# Editing a minibinder against PTS sugar transporter subunit IIA

The target is PTS sugar transporter subunit IIA from an Acidobacteriota bacterium, possibly just one domain of it.

Target sequence: MRLANLTHPELIFPHLAGSDRPTVLRAFADRLAEVSPVADAEDLYRRLCEREDLSSTGIGSGVAIPHCKMNGLSEVVVAIGLCEHPVDFDADDGEPVDLLFLLVSPEDAPAEHLQSLSAISKWVKANQHVEKIRQLDDAESIYELLERETD

Starting binder: MKDDFLERIERMFERFMRRMSPEGQKEIEEYMRVLRQMARDGDLEAAKIVLKIFLRDLFKEDPGYAREDREEFEDFFKDLAD

Predicted structure:
């Protein structure tokens, strides 16, 4: 499964606003609700914060994978955000986060959730992708990076 | 190290499964299937991410896991960081 098949240029937000974790998650939820059939932005924001408050989704090297489950979805939604400013996410390595992979799943699709998490994780750890994506500043060029020959 | 990683994961999941509903057991088996495949494919660092997020989600969803299981998990991740 390829990460490029799970997302779309409209789901890529290269200039995500916010100076702290809650405001970045709010901005991300607001942007996603404009282009996706997810529930309203407030419900998404609340679920993302509830998940994040229990344990950080920051996985190191400036990357976090905020995620939650929502009713009413028919399929997994993957969105990508690059923060205008790195923010504290209480990440495993103590570094601030500037790259977010948002994963929103139907409550009854654990296999799709897991497959999507696997695709994100493989992409993040391969071919210096995290270093390369930080040099890009628009959704189309970021999506082109996802489409390159890597799994 | 690959064999040790999977063996430790399998022992941990076997303990979790003994306490779970049939639905929970299926979810654990799916995670283990994916982790084994990622390890066979050489994606060990990505497998560590998947495992970490899954276990953090699991402790959120089922607070009945013992303190000792959580401590073993944290010790395991300290070893993986090396």
């Amino acid at each position: 499964m390829r990460l490029a098949n799970l997302t779309h240029p409209e789901l890529i937000f290269p200039h995500l606003a916010g100076s702290d974790r809650p405001t970045v998650l709010r901005a991300f939820a607001d942007r996603l609700a404009e282009v996706s059939p997810v529930a309203d932005a407030e419900d998404l924001y609340r679920r993302l914060c509830e998940r994040e408050d229990l344990s950080s989704t920051g996985i190191g090297s400036g990357v976090a994978i905020p995620h939650c489950k929502m009713n009413g979805l028919s399929e997994v939604v993957v969105a990508i955000g690059l923060c205008e400013h790195p923010v504290d996410f209480d990440a495993d390595d103590g570094e601030p986060v500037d790259l977010l992979f948002l994963l929103v799943s139907p409550e009854d699709a654990p296999a799709e959730h897991l497959q999507s998490l696997s695709a994100i994780s493989k992409w993040v750890k391969a071919n210096q992708h995290v270093e390369k994506i930080r040099q890009l500043d628009d959704a189309e060029s970021i999506y082109e990076l996802l489409e390159r020959e890597t799994d | 190290m690959k064999d040790d990683f999977l063996e430790r994961i399998e022992r941990m999941f076997e303990r979790f499964m003994r306490r779970m509903s049939p639905e929970g057991q299926k979810e654990i088996e799916e995670y283990m299937r994916v982790l084994r495949q990622m390890a066979r494919d050489g994606d060990l660092e990505a497998a560590k991410i998947v495992l970490k997020i899954f276990l953090r989600d699991l402790f959120k969803e089922d607070p009945g896991y013992a303190r000792e299981d959580r401590e073993e998990f944290e010790d395991f991740f300290k070893d993986l960081a090396d």

Nothing here was measured: all structures and outcomes are computed predictions.

## Trial 1

The starting binder, the first parent, received Val34→Leu and Ile49→Ala. Val34, in helix 2, had touched target Leu114; Ile49, in helix 3, had rested against target Ile59, Ser121 and Lys125.

In this variant, the binder's predicted hold was weaker, and the parent stayed. Leu34 additionally reached target Ser118, but Ala49 only grazed Ser121 and Lys125, and binder Tyr31 left target Leu114. Lost nonpolar packing may have outweighed new salt bridges from binder Glu27 and Asp43 to target Lys69 and Lys122, respectively.

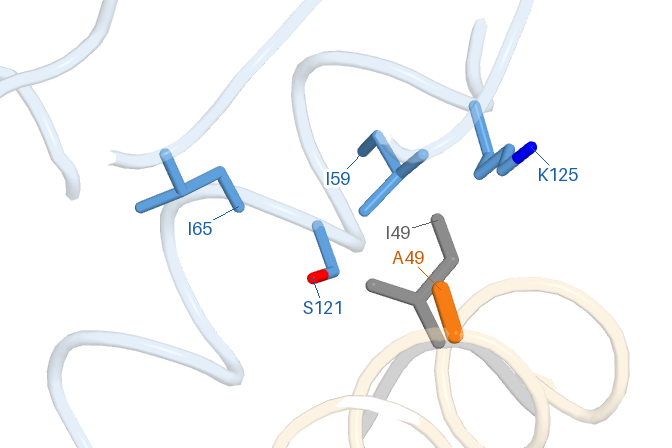
Ile49→Ala near target Ile59, Ser121 and Lys125, with the old side chain gray, the new one orange and target residues blue. Here and below, any dashes link polar atoms that lie close in one sampled model; the description keeps to bonds found in a majority of the models.

## Trial 2

Glu45→His and Lys52→Arg altered helix 3, where Glu45 had touched target Lys125 and Lys52 had formed a salt bridge with target Asp92.

Binding was expected to decrease, so both edits were dropped. His45 still touched Lys125, while Arg52 kept the bridge and hydrogen-bonded to the backbone of target Ile59. Binder Val34 lost target Leu114, but the contacts offered no clear explanation.

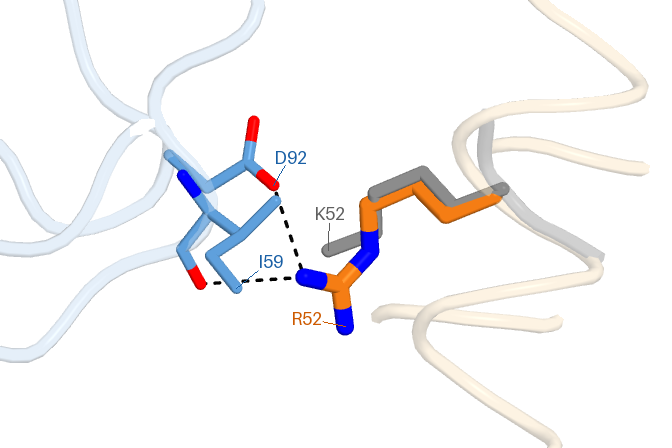
Lys52→Arg beside target Ile59 and Asp92.

## Trial 3

Glu30→Trp was paired with Ile53→Thr. Glu30, in helix 2, had brushed target Leu114; Ile53, in helix 3, had lain against target His67 and Leu117.

Predicted affinity declined sharply, and the parent stood. The binder could not be placed reliably, leaving no contacts to interpret. Smaller, polar threonine might have suited a nonpolar site poorly, or bulky tryptophan might have crowded the interface.

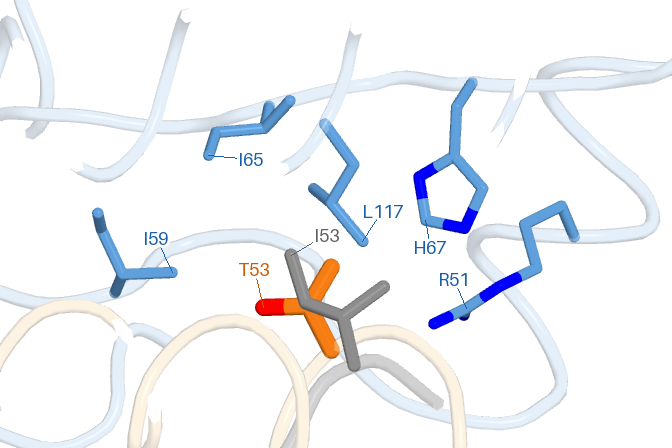
Ile53→Thr among target Ile59, Ile65, His67 and Leu117.

## Trial 4

Asp43→His changed a loop residue touching target Lys122, while Ile53→Leu changed the residue against target His67 and Leu117.

Together they had a roughly neutral influence on predicted binding and were not retained. His43 still met Lys122. Leu53 kept the old partners and added target Thr57, Ile59 and Ile65. Leucine preserves isoleucine's size and hydrophobicity, which probably explained the tolerance.

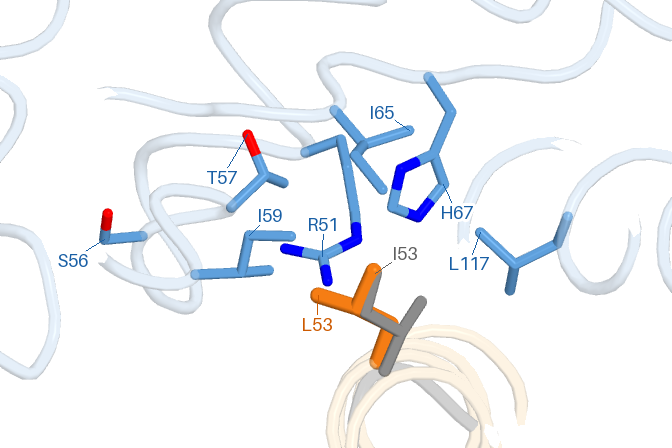
Ile53→Leu amid target Thr57, Ile59, Ile65, His67 and Leu117.

## Trial 5

Glu27→Tyr, in helix 2, accompanied Asp43→His. Glu27 had made no lasting target contact, and Asp43 had touched target Lys122.

The modelled hold was essentially unchanged, so the parent remained. Tyr27 settled against target Pro110 and Leu114, and His43 stayed beside Lys122. Covering this nonpolar patch apparently added little.

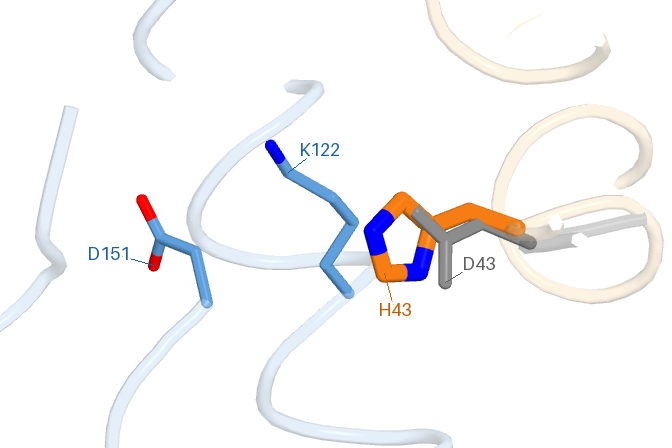
Asp43→His near target Lys122 and Asp151.

## Trial 6

Asp43→His, at the contact with target Lys122, was combined with Lys60→Gly. Lys60, in helix 3, had leaned against target Arg51 and Leu54.

Binding was expected to increase, and this variant became the parent, carrying both edits forward. His43 kept its contact, whereas Gly60 merely skimmed Leu54. Removing a positive charge beside Arg51 could have relieved repulsion. That would fit the neutral earlier pairs containing His43, although Lys60→Gly was never tested alone.

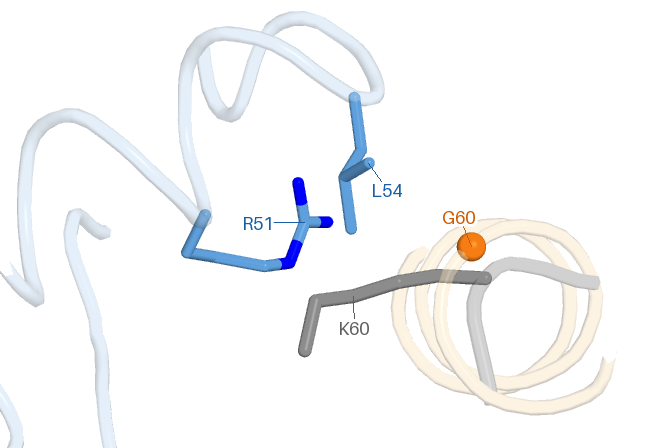
Lys60→Gly beside target Arg51 and Leu54.

## Trial 7

Gly60→Gln came with Ala66→Arg. Gly60 had skimmed target Leu54, and Ala66, in a loop, had no persistent target partner.

Predicted affinity held about steady, and neither edit was kept. Gln60 rested on Leu54, while Arg66 found no partner. Binder Ile53 traded target His67 for Ile65, and binder Met38 lost target Lys122. Tolerance of uncharged glutamine suggested that avoiding lysine mattered more than having glycine.

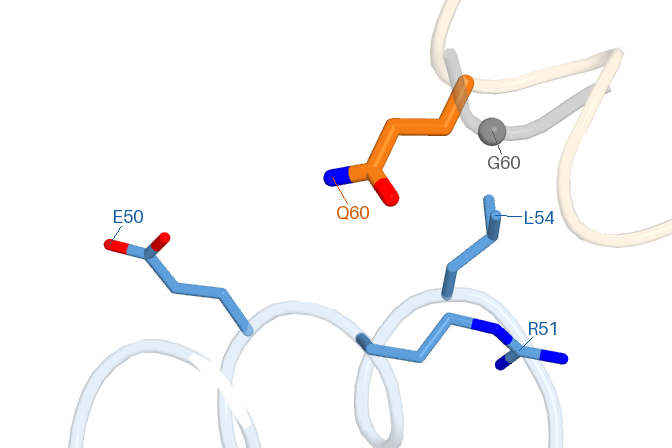
Gly60→Gln near target Glu50, Arg51 and Leu54.

## Trial 8

Phe59→Tyr and Gly60→Gln changed neighbors in helix 3. Phe59 had no lasting target contact, and Gly60 had lightly touched target Leu54.

The pair was about neutral for predicted binding, leaving the parent in place. Neither new side chain engaged the target consistently, so glutamine's earlier contact with Leu54 was probably of little value.

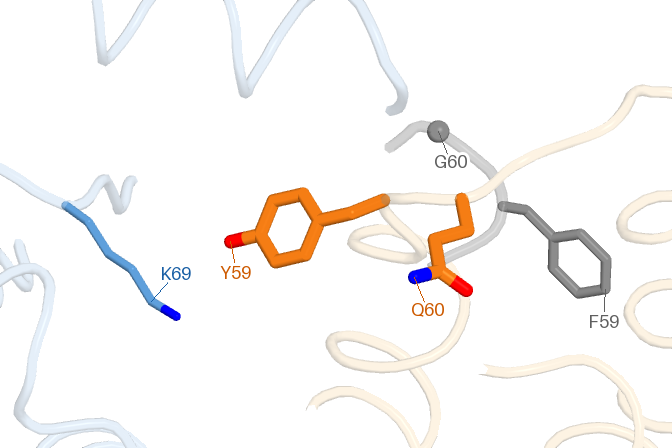
Phe59→Tyr and Gly60→Gln with target Lys69, the old binder overlaid on the new pose.

## Trial 9

Glu45→Asp shortened the side chain touching target Lys125. Asp57→Phe replaced a helix 3 residue that had formed a salt bridge with target Arg51 and had nestled against target His67, sharing a hydrogen bond.

The predicted hold was much weaker, and the variant was discarded. Asp45 still reached Lys125, but Phe57 rested only on target Leu54, and binder Val50 lost target Ser118. Phenylalanine cannot reproduce a carboxylate's polar bonds, making their loss a plausible cause, though the edits were not separated.

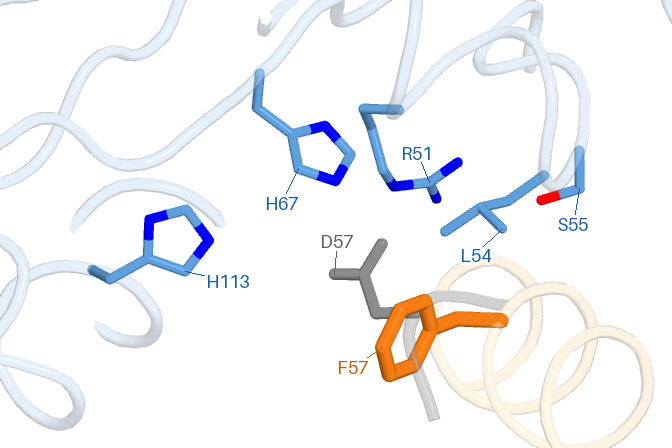
Asp57→Phe among target Arg51, Leu54 and His67.

## Trial 10

Glu30→Phe was joined by Val50→Asn. Glu30 had grazed target Ala111 and Leu114; Val50, in helix 3, had sat against target Leu117 and Ser118.

Binding was expected to decrease, so the parent stayed. Phe30 covered target Ala111, Leu114 and Gln115, but Asn50 retained only Leu117. Binder Val34 lost target Leu114, and binder Ile53 shifted from target His67 to Ile65. Burying a polar amide against leucine may have cost more than the aromatic ring supplied.

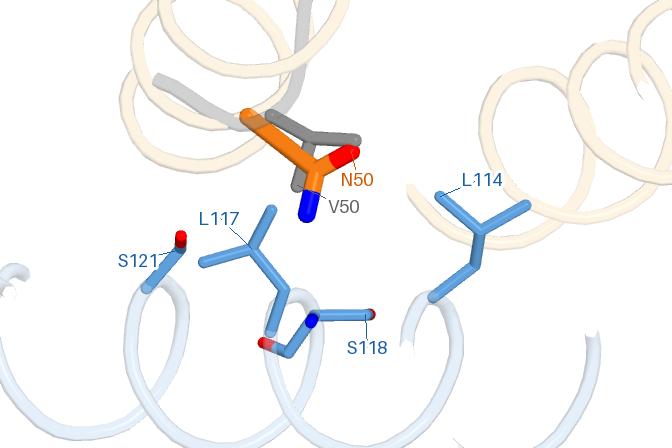
Val50→Asn near target Leu114, Leu117, Ser118 and Ser121.

## Trial 11

Glu45→Phe replaced the contact with target Lys125, and Asp57→Glu lengthened the acid bonded to target Arg51 and His67.

Predicted affinity fell steeply, and both edits were dropped. No dependable binding arrangement emerged. Glutamate keeps the charge but reaches farther, so the site may demand aspartate's exact geometry. However, both variants replacing Asp57 also changed position 45, which could have contributed.

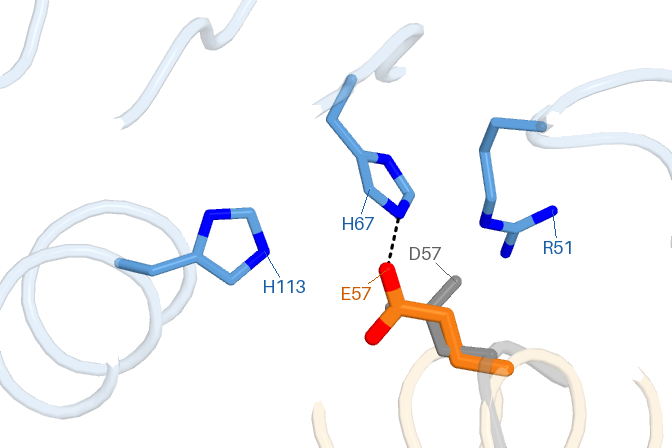
Asp57→Glu beside target Arg51, His67 and His113.

## Trial 12

Met38→Ala, in helix 2, accompanied Ala46→Arg, in helix 3. Met38 had touched target Ser118 and Lys122, and Ala46 had tucked against target Ser121 and Lys122.

These edits strongly disfavored predicted binding, and the parent remained. The binder's placement was too uncertain to yield contacts. Arginine could have introduced crowding and positive charge near target lysines, while trimming methionine could have left a gap.

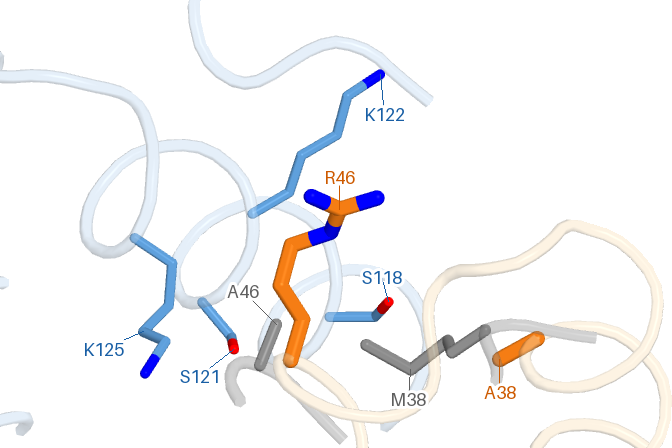
Ala46→Arg and Met38→Ala facing target Ser118, Ser121, Lys122 and Lys125.

## Trial 13

Glu45→Asn and Glu61→Asn removed acids from helix 3. Glu45 had touched target Lys125, and Glu61 had brushed target Lys69.

The modelled hold was about the same, and the edits were not retained. Asn45 still met Lys125. Asn61 lay against target Ser55 and made a backbone-to-backbone hydrogen bond with target Leu54. Neither negative charge seemed essential.

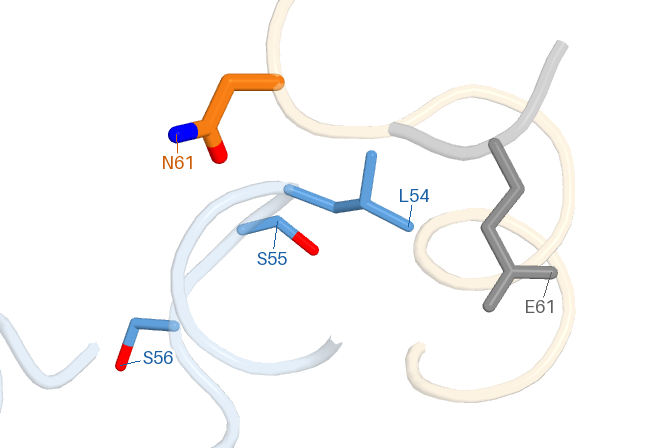
Glu61→Asn near target Leu54, Ser55 and Ser56, the old binder overlaid on the new pose.

## Trial 14

Tyr31→Ala was paired with Phe59→Tyr. Tyr31, in helix 2, had rested on target Leu114, while Phe59 had no regular target partner.

Binding was expected to increase, and the variant became the parent with both edits. Ala31 only grazed Leu114, and Tyr59 still lacked a partner. Elsewhere, binder Glu27 gained a salt bridge with target Lys69, and binder Glu30 settled against target Ala111. Binder Ile53 exchanged target His67 for Ile65, and binder Arg56 lost its hydrogen bond to the backbone of target Ser56. Removing the bulky ring may have let helix 2 seat better, but neither edit was tested alone.

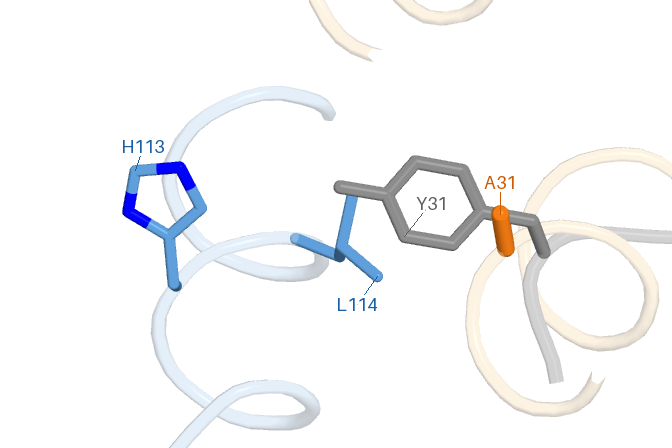
Tyr31→Ala beside target His113 and Leu114.

## Trial 15

Glu27→His replaced the residue bridging to target Lys69, and Ala66→Arg changed the loop position without a target partner.

Predicted affinity stayed roughly level, so the parent was kept. His27 touched target Pro110 instead, and Arg66 again made no lasting contact. The salt bridge appeared replaceable, perhaps because water competes for exposed charges.

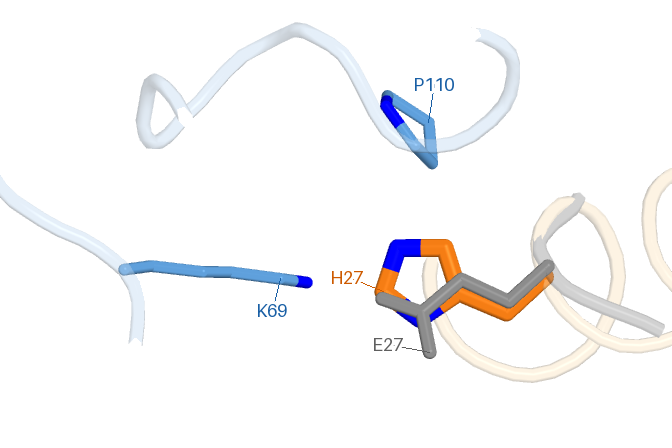
Glu27→His near target Lys69 and Pro110.

## Trial 16

Arg33→Glu, in helix 2, came with Ile49→Ala. Arg33 had skimmed target Ala111, and Ile49 had spanned target Ile59, Ser121 and Lys125.

The pair disfavored predicted binding and was dropped. Glu33 made no persistent contact and Ala49 retained only Ile59, though binder Asp57 packed closer to target Arg51. Both variants containing Ala49 had now lost ground, suggesting that alanine was too small here, although each carried another edit.

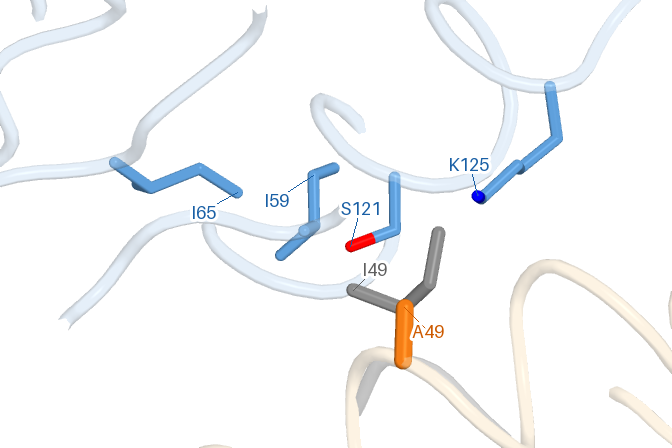
Ile49→Ala among target Ile59, Ile65, Ser121 and Lys125.

## Trial 17

Glu27→Leu and Glu30→Ile made helix 2 more hydrophobic. Glu27 had bridged to target Lys69, and Glu30 had touched target Ala111.

The predicted hold was essentially unchanged, and the parent stood. Leu27 met target Pro110, while Ile30 covered target Pro110, Ala111 and Leu114. The added packing may simply have offset the lost salt bridge.

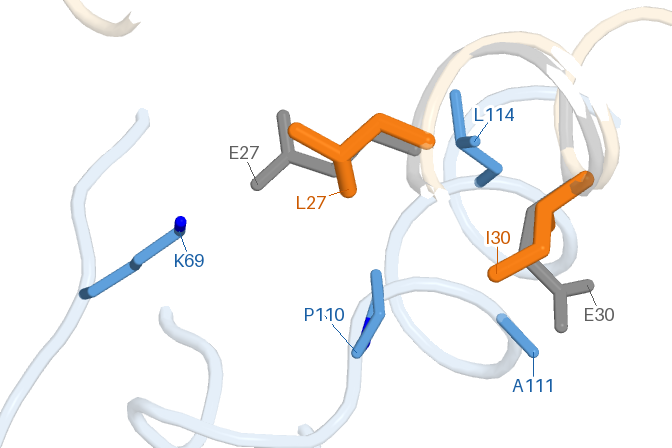
Glu30→Ile and Glu27→Leu near target Lys69, Pro110, Ala111 and Leu114.

## The final design

The best design came from trial 14 and carried Tyr31→Ala, Asp43→His, Phe59→Tyr and Lys60→Gly. Its predicted binding was far better than the starting binder's, and its interface was modelled with confidence.

Final binder: MKDDFLERIERMFERFMRRMSPEGQKEIEEAMRVLRQMARDGHLEAAKIVLKIFLRDLYGEDPGYAREDREEFEDFFKDLAD

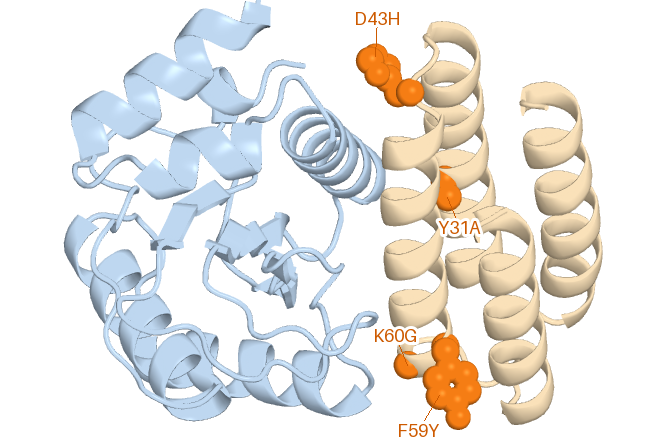
The whole final complex, with the target pale blue, the binder pale orange and side chains that differ from the start as orange spheres.

## What this target wants from a binder

The predictions favored an interface carried by binder helix 3, though paired edits left individual preferences inferred. Its nonpolar center comprised Ile49 against target Ile59, Ser121 and Lys125; Val50 against target Leu117 and Ser118; Ile53 against target Ile59, Ile65 and Leu117; and Phe54 against target Leu114. Leucine was tolerated at binder position 53. Nearby, the predictions favored keeping small Ala46 against target Ser121 and Lys122, and Met38 against target Ser118.

On the polar side, they favored the binder's short, acidic Asp57 for target Arg51 and His67. Binder Lys52 and Arg56 supplied positive partners for target Asp92. Binder position 60 fared best uncharged, and the best design had a small residue at 31. Binder Glu27 and Glu61 both bridged to target Lys69 but seemed replaceable, and extra nonpolar contact from positions 27 and 30 brought no predicted gain.

The changes to avoid, on these predictions, were shrinking binder Ile49, making positions 50 or 53 polar, replacing Asp57 even with glutamate, and putting long, positive side chains at 46 or 60, beside the target's own positive charges.